The target is a glutamine amidotransferase domain-containing protein from Hoeflea.

Target sequence: MRFLVIQHSDKEHAGAFRAMFARDGHQLVPCIAPREINDIDLGDVDGLWVLGGPMQVWQTEELPWLAREIEVIRHAVLDRKMPYFGICLGHQLLAHALGGKVSQANESEIGLHHVEKHGDPPLLSGVSSRFPCFQWHSAEISRLPEGAEILAASGRCGVQVMQWGTTASSVQFHAEMDAATLRDWYEIEECEETLRQEIGDEAVDRVFDDLAALEAELGSLQTSLYSNWMSRLRA

Starting binder sequence: MRERIREILRRAEAYYRENPEAFAGPPAYTAYMQFRNFLRALLEGDFEDAERNARLFFDYVERKGLDELFEEFFEAVL

Folding the sequences together gives this model.
């Protein structure tokens, strides 16, 4: 299958999921939305992944390409009924495109944190009831779109995993994160400095060791999310 | 009014924490969060958003058969 991957910068790619798509013989077609959103042809792809970025959902007047991206997401999900997976900004853009609301959170959630799943929903089948993940967000979904259900939450964010319909899923946390992906993010100007300002010197100085120590648990989550989401495409 | 809404929010959060089995599944948790989002909108003075969250909550509770749970919830929280 061919999957369109909307990114908001070159370095904020699909991370740990890239190897899984390649292993299974799927093609990822990247779109860097600020430059390329008007070049998209949804007729040539089987599903849509929308990734993170530093933009906020409400910046549509300042960023016309973001307004266009929201239209693309809405058309893909509602009109074409395309499978969708959103990460961080892509989680929030899905909610907004479907008529929900995104607002500034009371507290940013940045670094390694835990998320708790509710029940045993199909998307999270085989995932631990409480699992670690990498967070980096200051906004959150503050009104669900009609038809959405919450599958997981954290202490700071009540909407960590959202399901809309059968094939549109999204996560607030950076499910794609691993040590290699964070090294690529560090090539973005001021990225490491910003993280240091947010979580402090000690946490930043050990973040790669912490990611390495959690590699198996993060990998298990990533494999489950990927396999569960892919299996629902065949229904 | 704002202080009363904050008190209701604190009670709602306490009830949620003290009744984990009631909110273990996605439908009950989703409805609980819709109610919290309604309270958040009220505290921010966004009454149109509050009305939308309230409508989502009541429609969802009815559709998922959660009336008995939230009747008990409201007796403890309101």
């Amino acid at each position: 299958m061919r999957f369109l991957v909307i990114q908001h910068s070159d370095k904020e790619h699909a991370g740990a999921f890239r190897a899984m798509f390649a292993r299974d013989g799927h093609q990822l077609v990247p779109c860097i939305a600020p430059r390329e959103i008007n070049d998209i042809d949804l007729g040539d792809v089987d599903g849509l992944w929308v990734l993170g970025g530093p933009m906020q959902v409400w910046q549509t007047e300042e960023l016309p390409w973001l307004a266009r991206e929201i239209e693309v997401i809405r058309h893909a999900v509602l009109d074409r009924k395309m499978p969708y997976f959103g990460i961080c900004l892509g989680h929030q853009l899905l909610a907004h495109a479907l008529g929900g609301k995104v607002s500034q959170a009371n507290e940013s959630e940045i670094g390694l944190h835990h998320v708790e799943k509710h029940g045993d929903p199909p998307l999270l089948s085989g995932v631990s009831s409480r699992f670690p993940c990498f967070q980096w967000h200051s906004a959150e979904i503050s009104r669900l779109p009609e038809g959405a259900e919450i599958l997981a939450a954290s202490g700071r964010c009540g909407v960590q995993v959202m399901q809309w319909g059968t094939t549109a899923s999204s996560v607030q946390f950076h499910a794609e994160m691993d040590a290699a992906t964070l090294r690529d993010w560090y090539e973005i100007e001021e990225c490491e400095e910003t993280l240091r300002q947010e979580i402090g010197d000690e946490a930043v100085d050990r973040v790669f060791d912490d990611l390495a120590a959690l590699e198996a648990e993060l990998g298990s989550l990533q494999t489950s999310l990927y396999s569960n989401w892919m299996s629902r495409l065949r229904a | 009014m704002r202080e009363r809404i904050r008190e209701i929010l604190r009670r709602a959060e306490a009830y949620y924490r003290e009744n984990p089995e009631a909110f273990a599944g996605p439908p009950a948790y989703t409805a609980y969060m819709q109610f919290r989002n309604f309270l958040r909108a009220l505290l921010e003075g966004d009454f149109e958003d509050a009305e939308r969250n309230a409508r989502l909550f009541f429609d969802y509770v009815e559709r998922k058969g959660l009336d008995e749970l939230f009747e008990e919830f409201f007796e403890a929280v309101l």

Every structure and outcome here comes from computation, and none has been measured in an experiment.

Is M33A/D49R predicted to bind more strongly or more weakly than the starting design? The binder's Met33, in its third helix, packs against target Ile150 and Gly158, while Asp49, in its fourth, forms salt bridges with target Lys101 and Arg143.

Far more weakly, and the mutant has no reliable modelled pose. Alanine probably leaves a hydrophobic gap, and arginine brings positive charge to a positive patch, but the two effects cannot be separated. The starting sequence remains the working design.

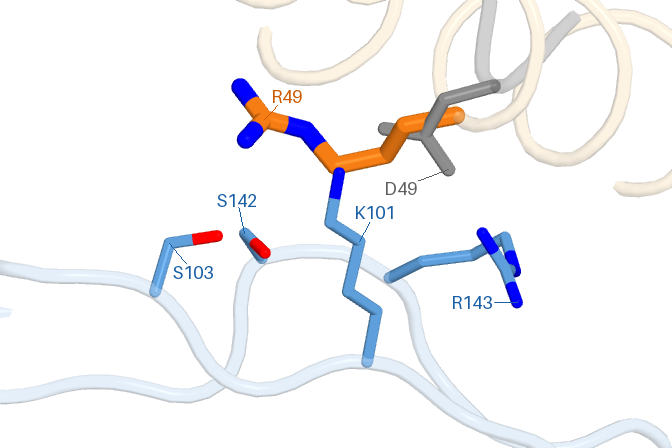
D49R, overlaid on the earlier pose, near target Lys101 and Arg143, with the old side chain gray, the new one orange and target residues blue. Each close-up shows one of several predicted models, with close polar atoms joined by dashes; the text follows the consensus of the predictions, so the two can differ.

Is R52H/L56F predicted to bind the target more strongly? In the binder's fourth helix, Arg52 rests against target Arg143 despite their like charges, and Leu56 packs on Arg143 and Glu146.

No, it appears to bind far more weakly and is dropped. The model cannot place this mutant with confidence. Two rigid rings may fit poorly around Arg143, though either edit alone could be responsible.

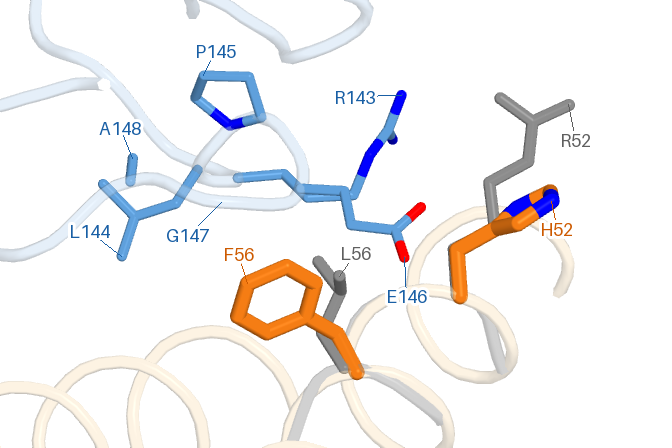
R52H/L56F, overlaid on the earlier pose, beside target Arg143 and Glu146.

Does F23V/Y29F impair predicted binding? The binder's Phe23, in the second helix, only grazes target His118. Tyr29, in the third, packs against target His118, Ile150 and Ala153 and hydrogen-bonds to the backbone of Gly158.

Yes, severely, and neither edit is kept. Phe29 preserves the packing without the hydrogen bond, Val23 makes no lasting target contact, and binder Asp49 loses its salt bridge to target Lys101. This pair alone cannot tell us which edit does the damage.

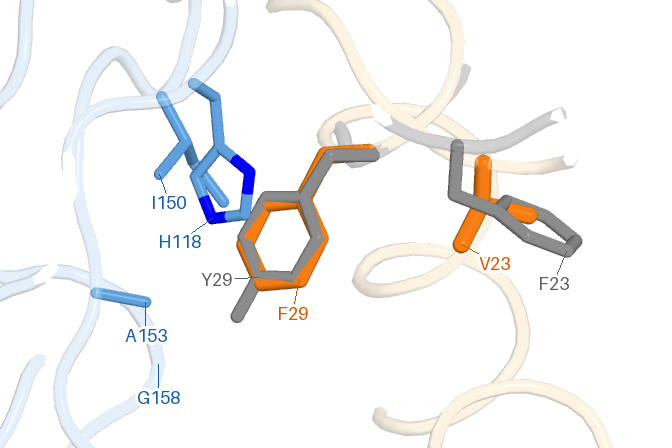
F23V/Y29F with target His118, Ile150, Ala153 and Gly158.

What consequence is A24T/P26L expected to have for binding? The binder's Ala24 shares a backbone hydrogen bond with Gly119 in a target loop, and Pro26, at the start of the third helix, packs on target His118, Glu149 and Leu151.

Predicted binding becomes much weaker, so the working design stands. Thr24 keeps the backbone bond, and Leu26 still meets His118 and Leu151 but trades Glu149 for target Pro121. Binder Pro27 also loses Glu149, while Asp49 gains packing on target Arg143. Proline's rigidity may help seat this end of the helix, although the threonine could share the blame.

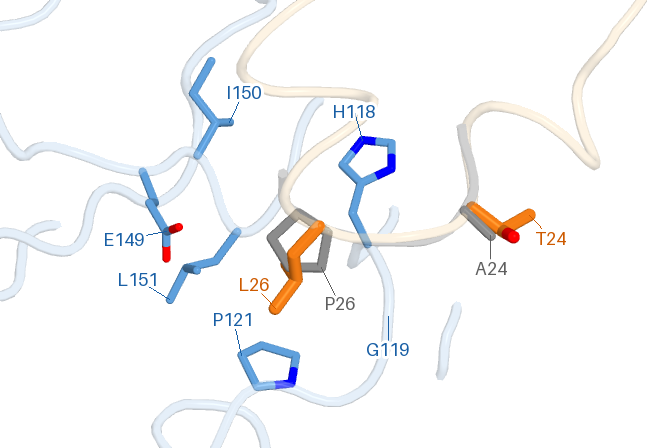
A24T/P26L near target His118, Gly119, Pro121, Glu149 and Leu151.

Which better describes F23Y/Y60L in the model, a stronger binder than the working design or a weaker one? The binder's Phe23 lies at the edge of target His118, and Tyr60, in the fourth helix, hydrogen-bonds to target Glu149.

A far weaker one, with no trustworthy pose, and it is set aside. Leucine cannot supply the bond to Glu149, which is a plausible cause, but the hydroxyl added at position 23 may matter too.

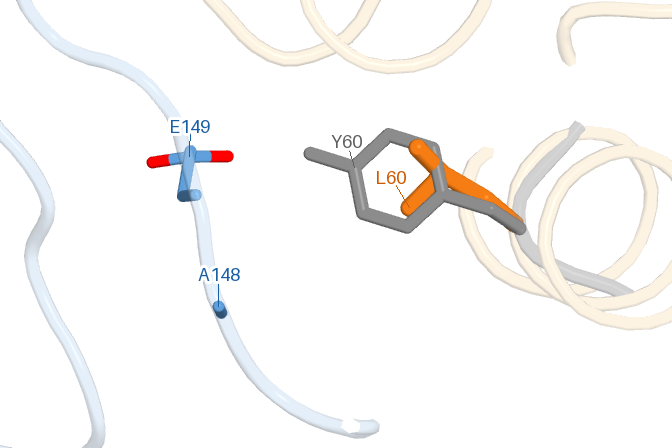
Y60L, overlaid on the earlier pose, beside target Ala148 and Glu149.

Is N53K predicted to tighten binding? Asn53, in the binder's fourth helix, packs against target Arg143.

No, binding appears far weaker, and Asn53 stays. No dependable pose emerges, so the reason is an inference: this spot may need a compact polar side chain, and lysine is both longer and of the same charge as Arg143.

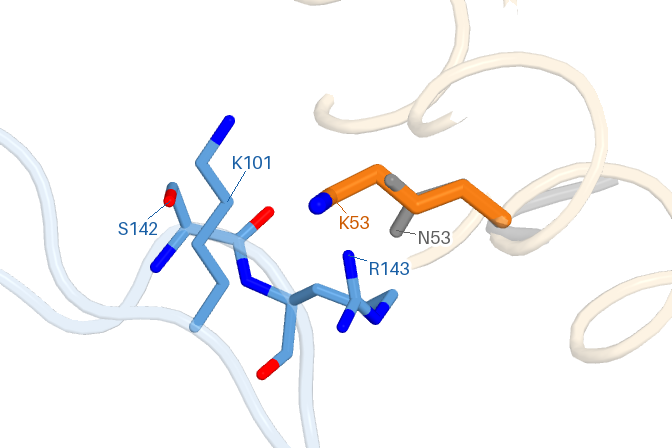
N53K, overlaid on the earlier pose, near target Lys101, Ser142 and Arg143.

Does I8L/E13S harm binding in the model? Ile8 and Glu13 sit in the binder's first helix, and neither makes steady contact with the target.

No, it improves predicted binding, and both edits enter the working design. The new residues also stay clear of the target, so contacts do not explain the gain. An effect on the binder's own fold is possible, with neither edit singled out.

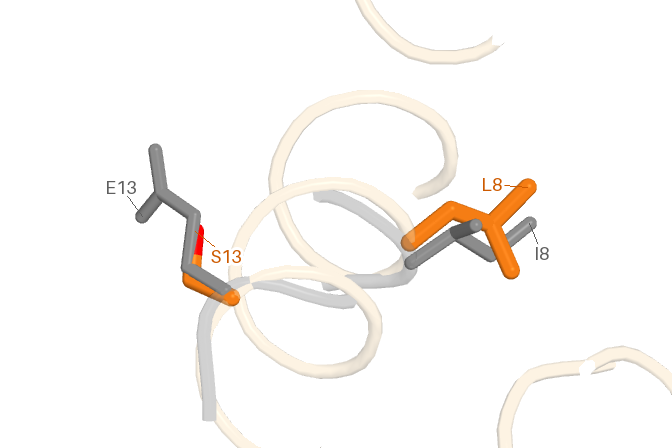
I8L/E13S, with no target residue close enough to be drawn.

What does R52A do to predicted binding? The binder's Arg52 packs on target Arg143, holding two positive charges close together.

Binding is computed to become stronger, and Ala52 is carried forward. Alanine still packs on Arg143, so the likely benefit is relief from repulsion without loss of contact. It also suits a helix well. Its small size may count too, since the earlier mutant with histidine here fared badly, albeit alongside another edit.

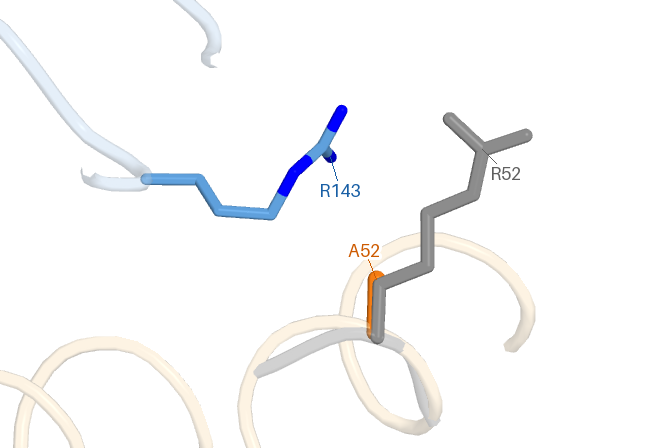
R52A beside target Arg143.

Does M33F make a stronger or a weaker predicted binder than the working design? The binder's Met33 lies against target Ile150 and Gly158.

A weaker one, so methionine stays. Phe33 keeps those partners and adds target Leu144 and Val159, but there are losses elsewhere. Binder Asn37 stops packing on target Ser142, Arg40 loses a hydrogen bond to the backbone of target Gln104, and Asp49 loses its salt bridge with target Lys101. The rigid ring probably shifts the binder where flexible methionine adapts, so extra local contact need not mean a better overall fit.

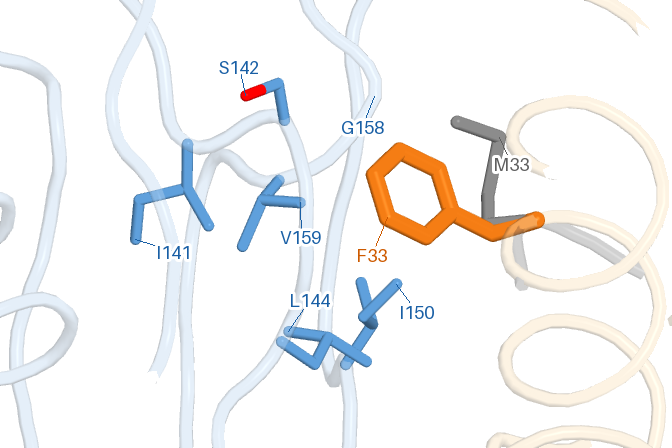
M33F among target Leu144, Ile150, Gly158 and Val159.

Is D49Y expected to bind more strongly? The binder's Asp49 pairs its negative charge with target Lys101 and Arg143.

No, it appears to bind far more weakly, has no convincing pose and is discarded. Tyrosine is bulky and cannot form salt bridges. Together with the earlier mutant carrying arginine here, this suggests that the positive patch needs a small acidic partner.

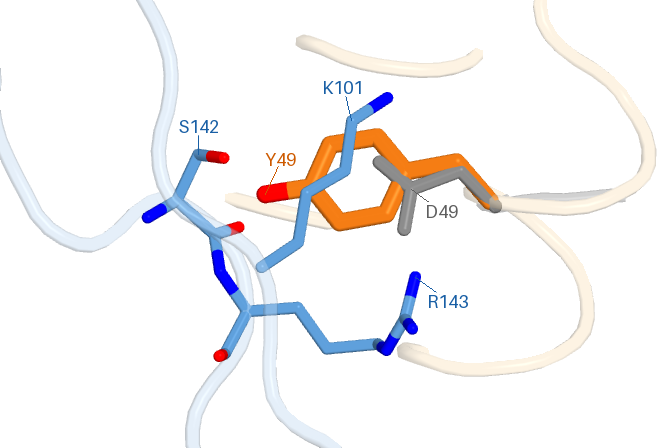
D49Y, overlaid on the earlier pose, near target Lys101, Ser142 and Arg143.

Does G25Y/R40T impair modelled binding? Gly25, in a binder loop, brushes target His118 and Gly119. Arg40, in the third helix, packs and forms a salt bridge with target Glu140, and hydrogen-bonds to the backbone of target Gln104.

No, predicted binding is left about the same, and the edits are not adopted. Neither Tyr25 nor Thr40 holds a steady target contact. Arg40's polar links may be worth less than they look, perhaps because water competes for them, although compensation by the tyrosine cannot be excluded.

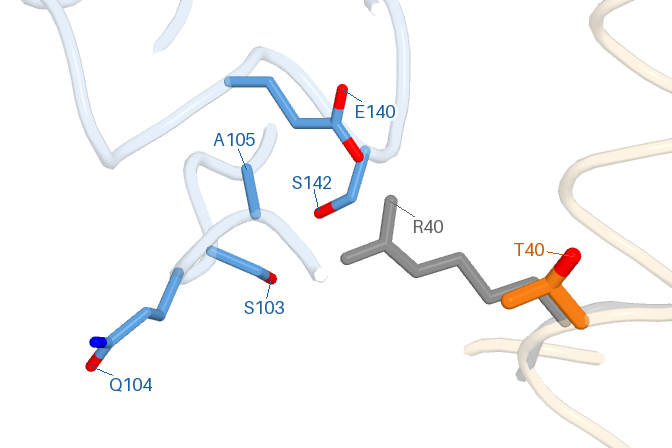
R40T near target Ser103, Gln104 and Glu140.

What consequence does N37F have for predicted binding? Asn37, in the binder's third helix, packs on Ser142 in a target strand and hydrogen-bonds to its backbone.

Binding is predicted to strengthen, and Phe37 joins the working design. The ring gives up the hydrogen bond, keeps the packing on Ser142 and reaches target Val159. Covering that nonpolar side chain probably outweighs the lost bond. There seems to be room for a ring here that position 33, one turn away, lacks.

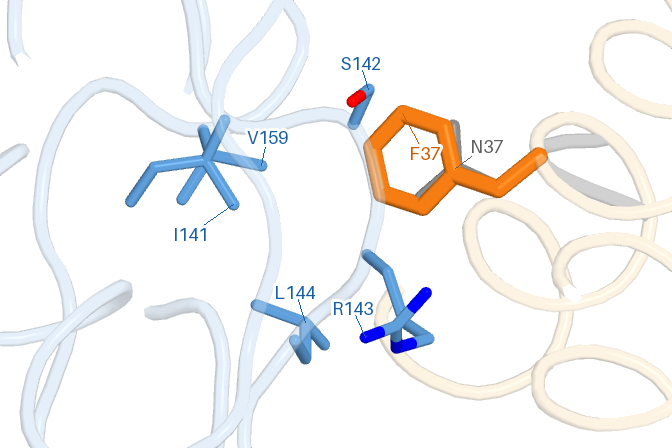
N37F with target Ser142, Leu144 and Val159.

In the model, is N53L a stronger binder than the working design or a weaker one? The binder's Asn53 sits against target Arg143.

A much weaker one, and it is not kept. Leu53 still packs on Arg143, but binder Ala52 no longer does, and Arg40 loses its hydrogen bond to target Gln104. Since uncharged leucine fares badly just as lysine does, repulsion cannot be the whole explanation. Asparagine's particular shape and polarity seem to suit this spot.

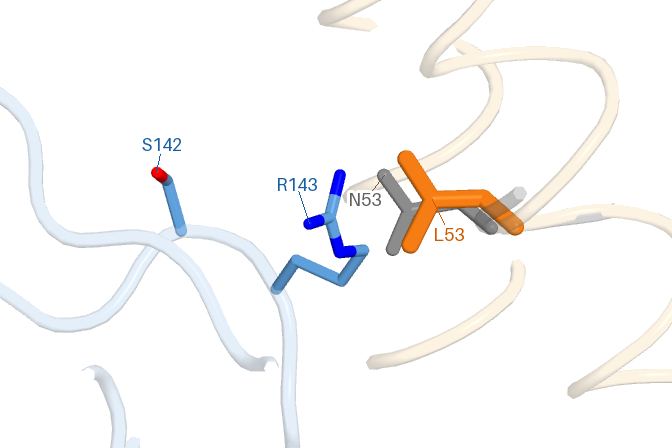
N53L beside target Ser142 and Arg143.

Is R63Y predicted to bind more strongly? Arg63, late in the binder's fourth helix, has no lasting contact with the target.

No, it appears comparable, and the working design is unchanged. Tyr63 does not engage the target either, which probably explains why swapping a charge for a ring matters so little.

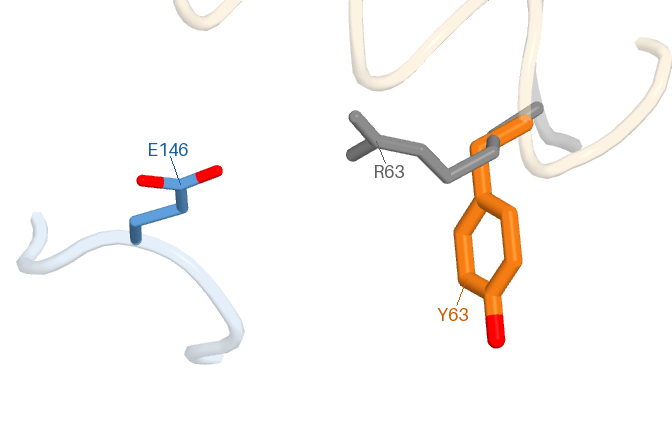
R63Y near target Glu146.

Does R63H weaken predicted binding? It replaces the same binder arginine, which has no steady partner on the target, with a shorter, mostly uncharged side chain.

No, computed binding stays about level, and Arg63 is retained. His63 likewise makes no stable target contact, supporting the view that this position lies outside the interface.

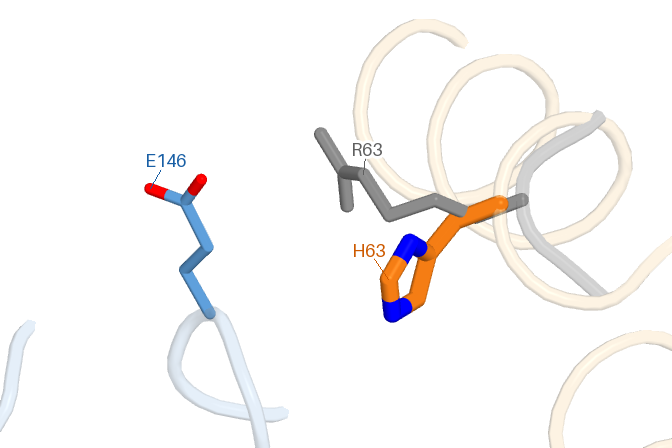
R63H near target Glu146.

What is Y29F, on its own, expected to do to binding? In the working design, Tyr29 packs on target His118, Ile150, Ala153 and Gly158, and hydrogen-bonds to the Gly158 backbone.

Very little: predicted binding is essentially unchanged, and tyrosine stays. Phe29 loses touch with Gly158 but keeps the other partners, so the ring seems to matter more than the hydroxyl. This points to F23V, or the combination, as the trouble in F23V/Y29F, though that pair was tested before the working design changed.

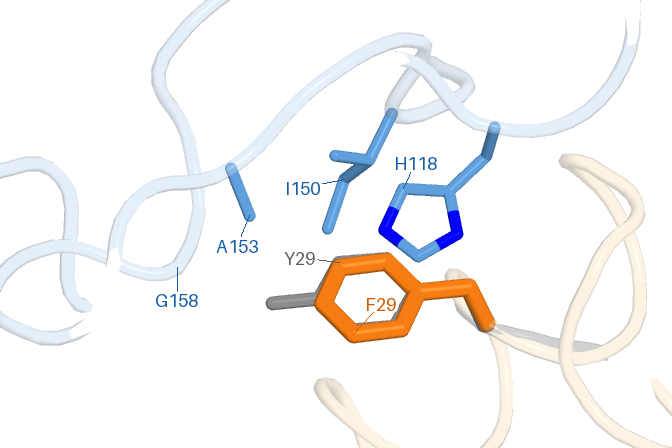
Y29F with target His118, Ile150, Ala153 and Gly158.

The best design overall carries I8L/E13S/N37F/R52A. It is predicted to bind far better than the starting design, with a confidently modelled interface.

Final binder sequence: MRERIRELLRRASAYYRENPEAFAGPPAYTAYMQFRFFLRALLEGDFEDAEANARLFFDYVERKGLDELFEEFFEAVL

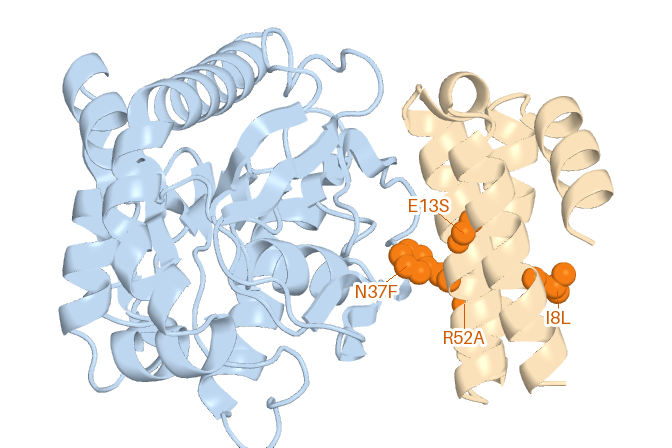
The final complex, with the target pale blue, the binder pale orange and side chains that differ from the start shown as orange spheres.

The predictions favor a binder that lays well-fitted, largely nonpolar side chains along the target surface running from His118 across Ile150 to Val159. That means an aromatic ring at binder position 29, flexible methionine rather than phenylalanine at 33, and phenylalanine at 37. Binder Pro26, Pro27 and Thr30 pack around target Glu149, which Tyr60 and Lys64 meet with a hydrogen bond and a salt bridge. Phe23, Pro26 and Tyr60 look worth preserving, although each was changed only as part of a pair.

Around target Lys101 and Arg143, the predictions favor aspartate at binder position 49, small neutral alanine at 52 and asparagine at 53, with Asp46 and Leu56 completing the contacts. Position 63 is tolerant, and Arg40 and the Tyr29 hydroxyl appear less essential. The changes to avoid are removing the acid at 49, placing positive charge beside Arg143, putting leucine at 53, and adding bulk that gains local contact while disturbing the rest of the interface.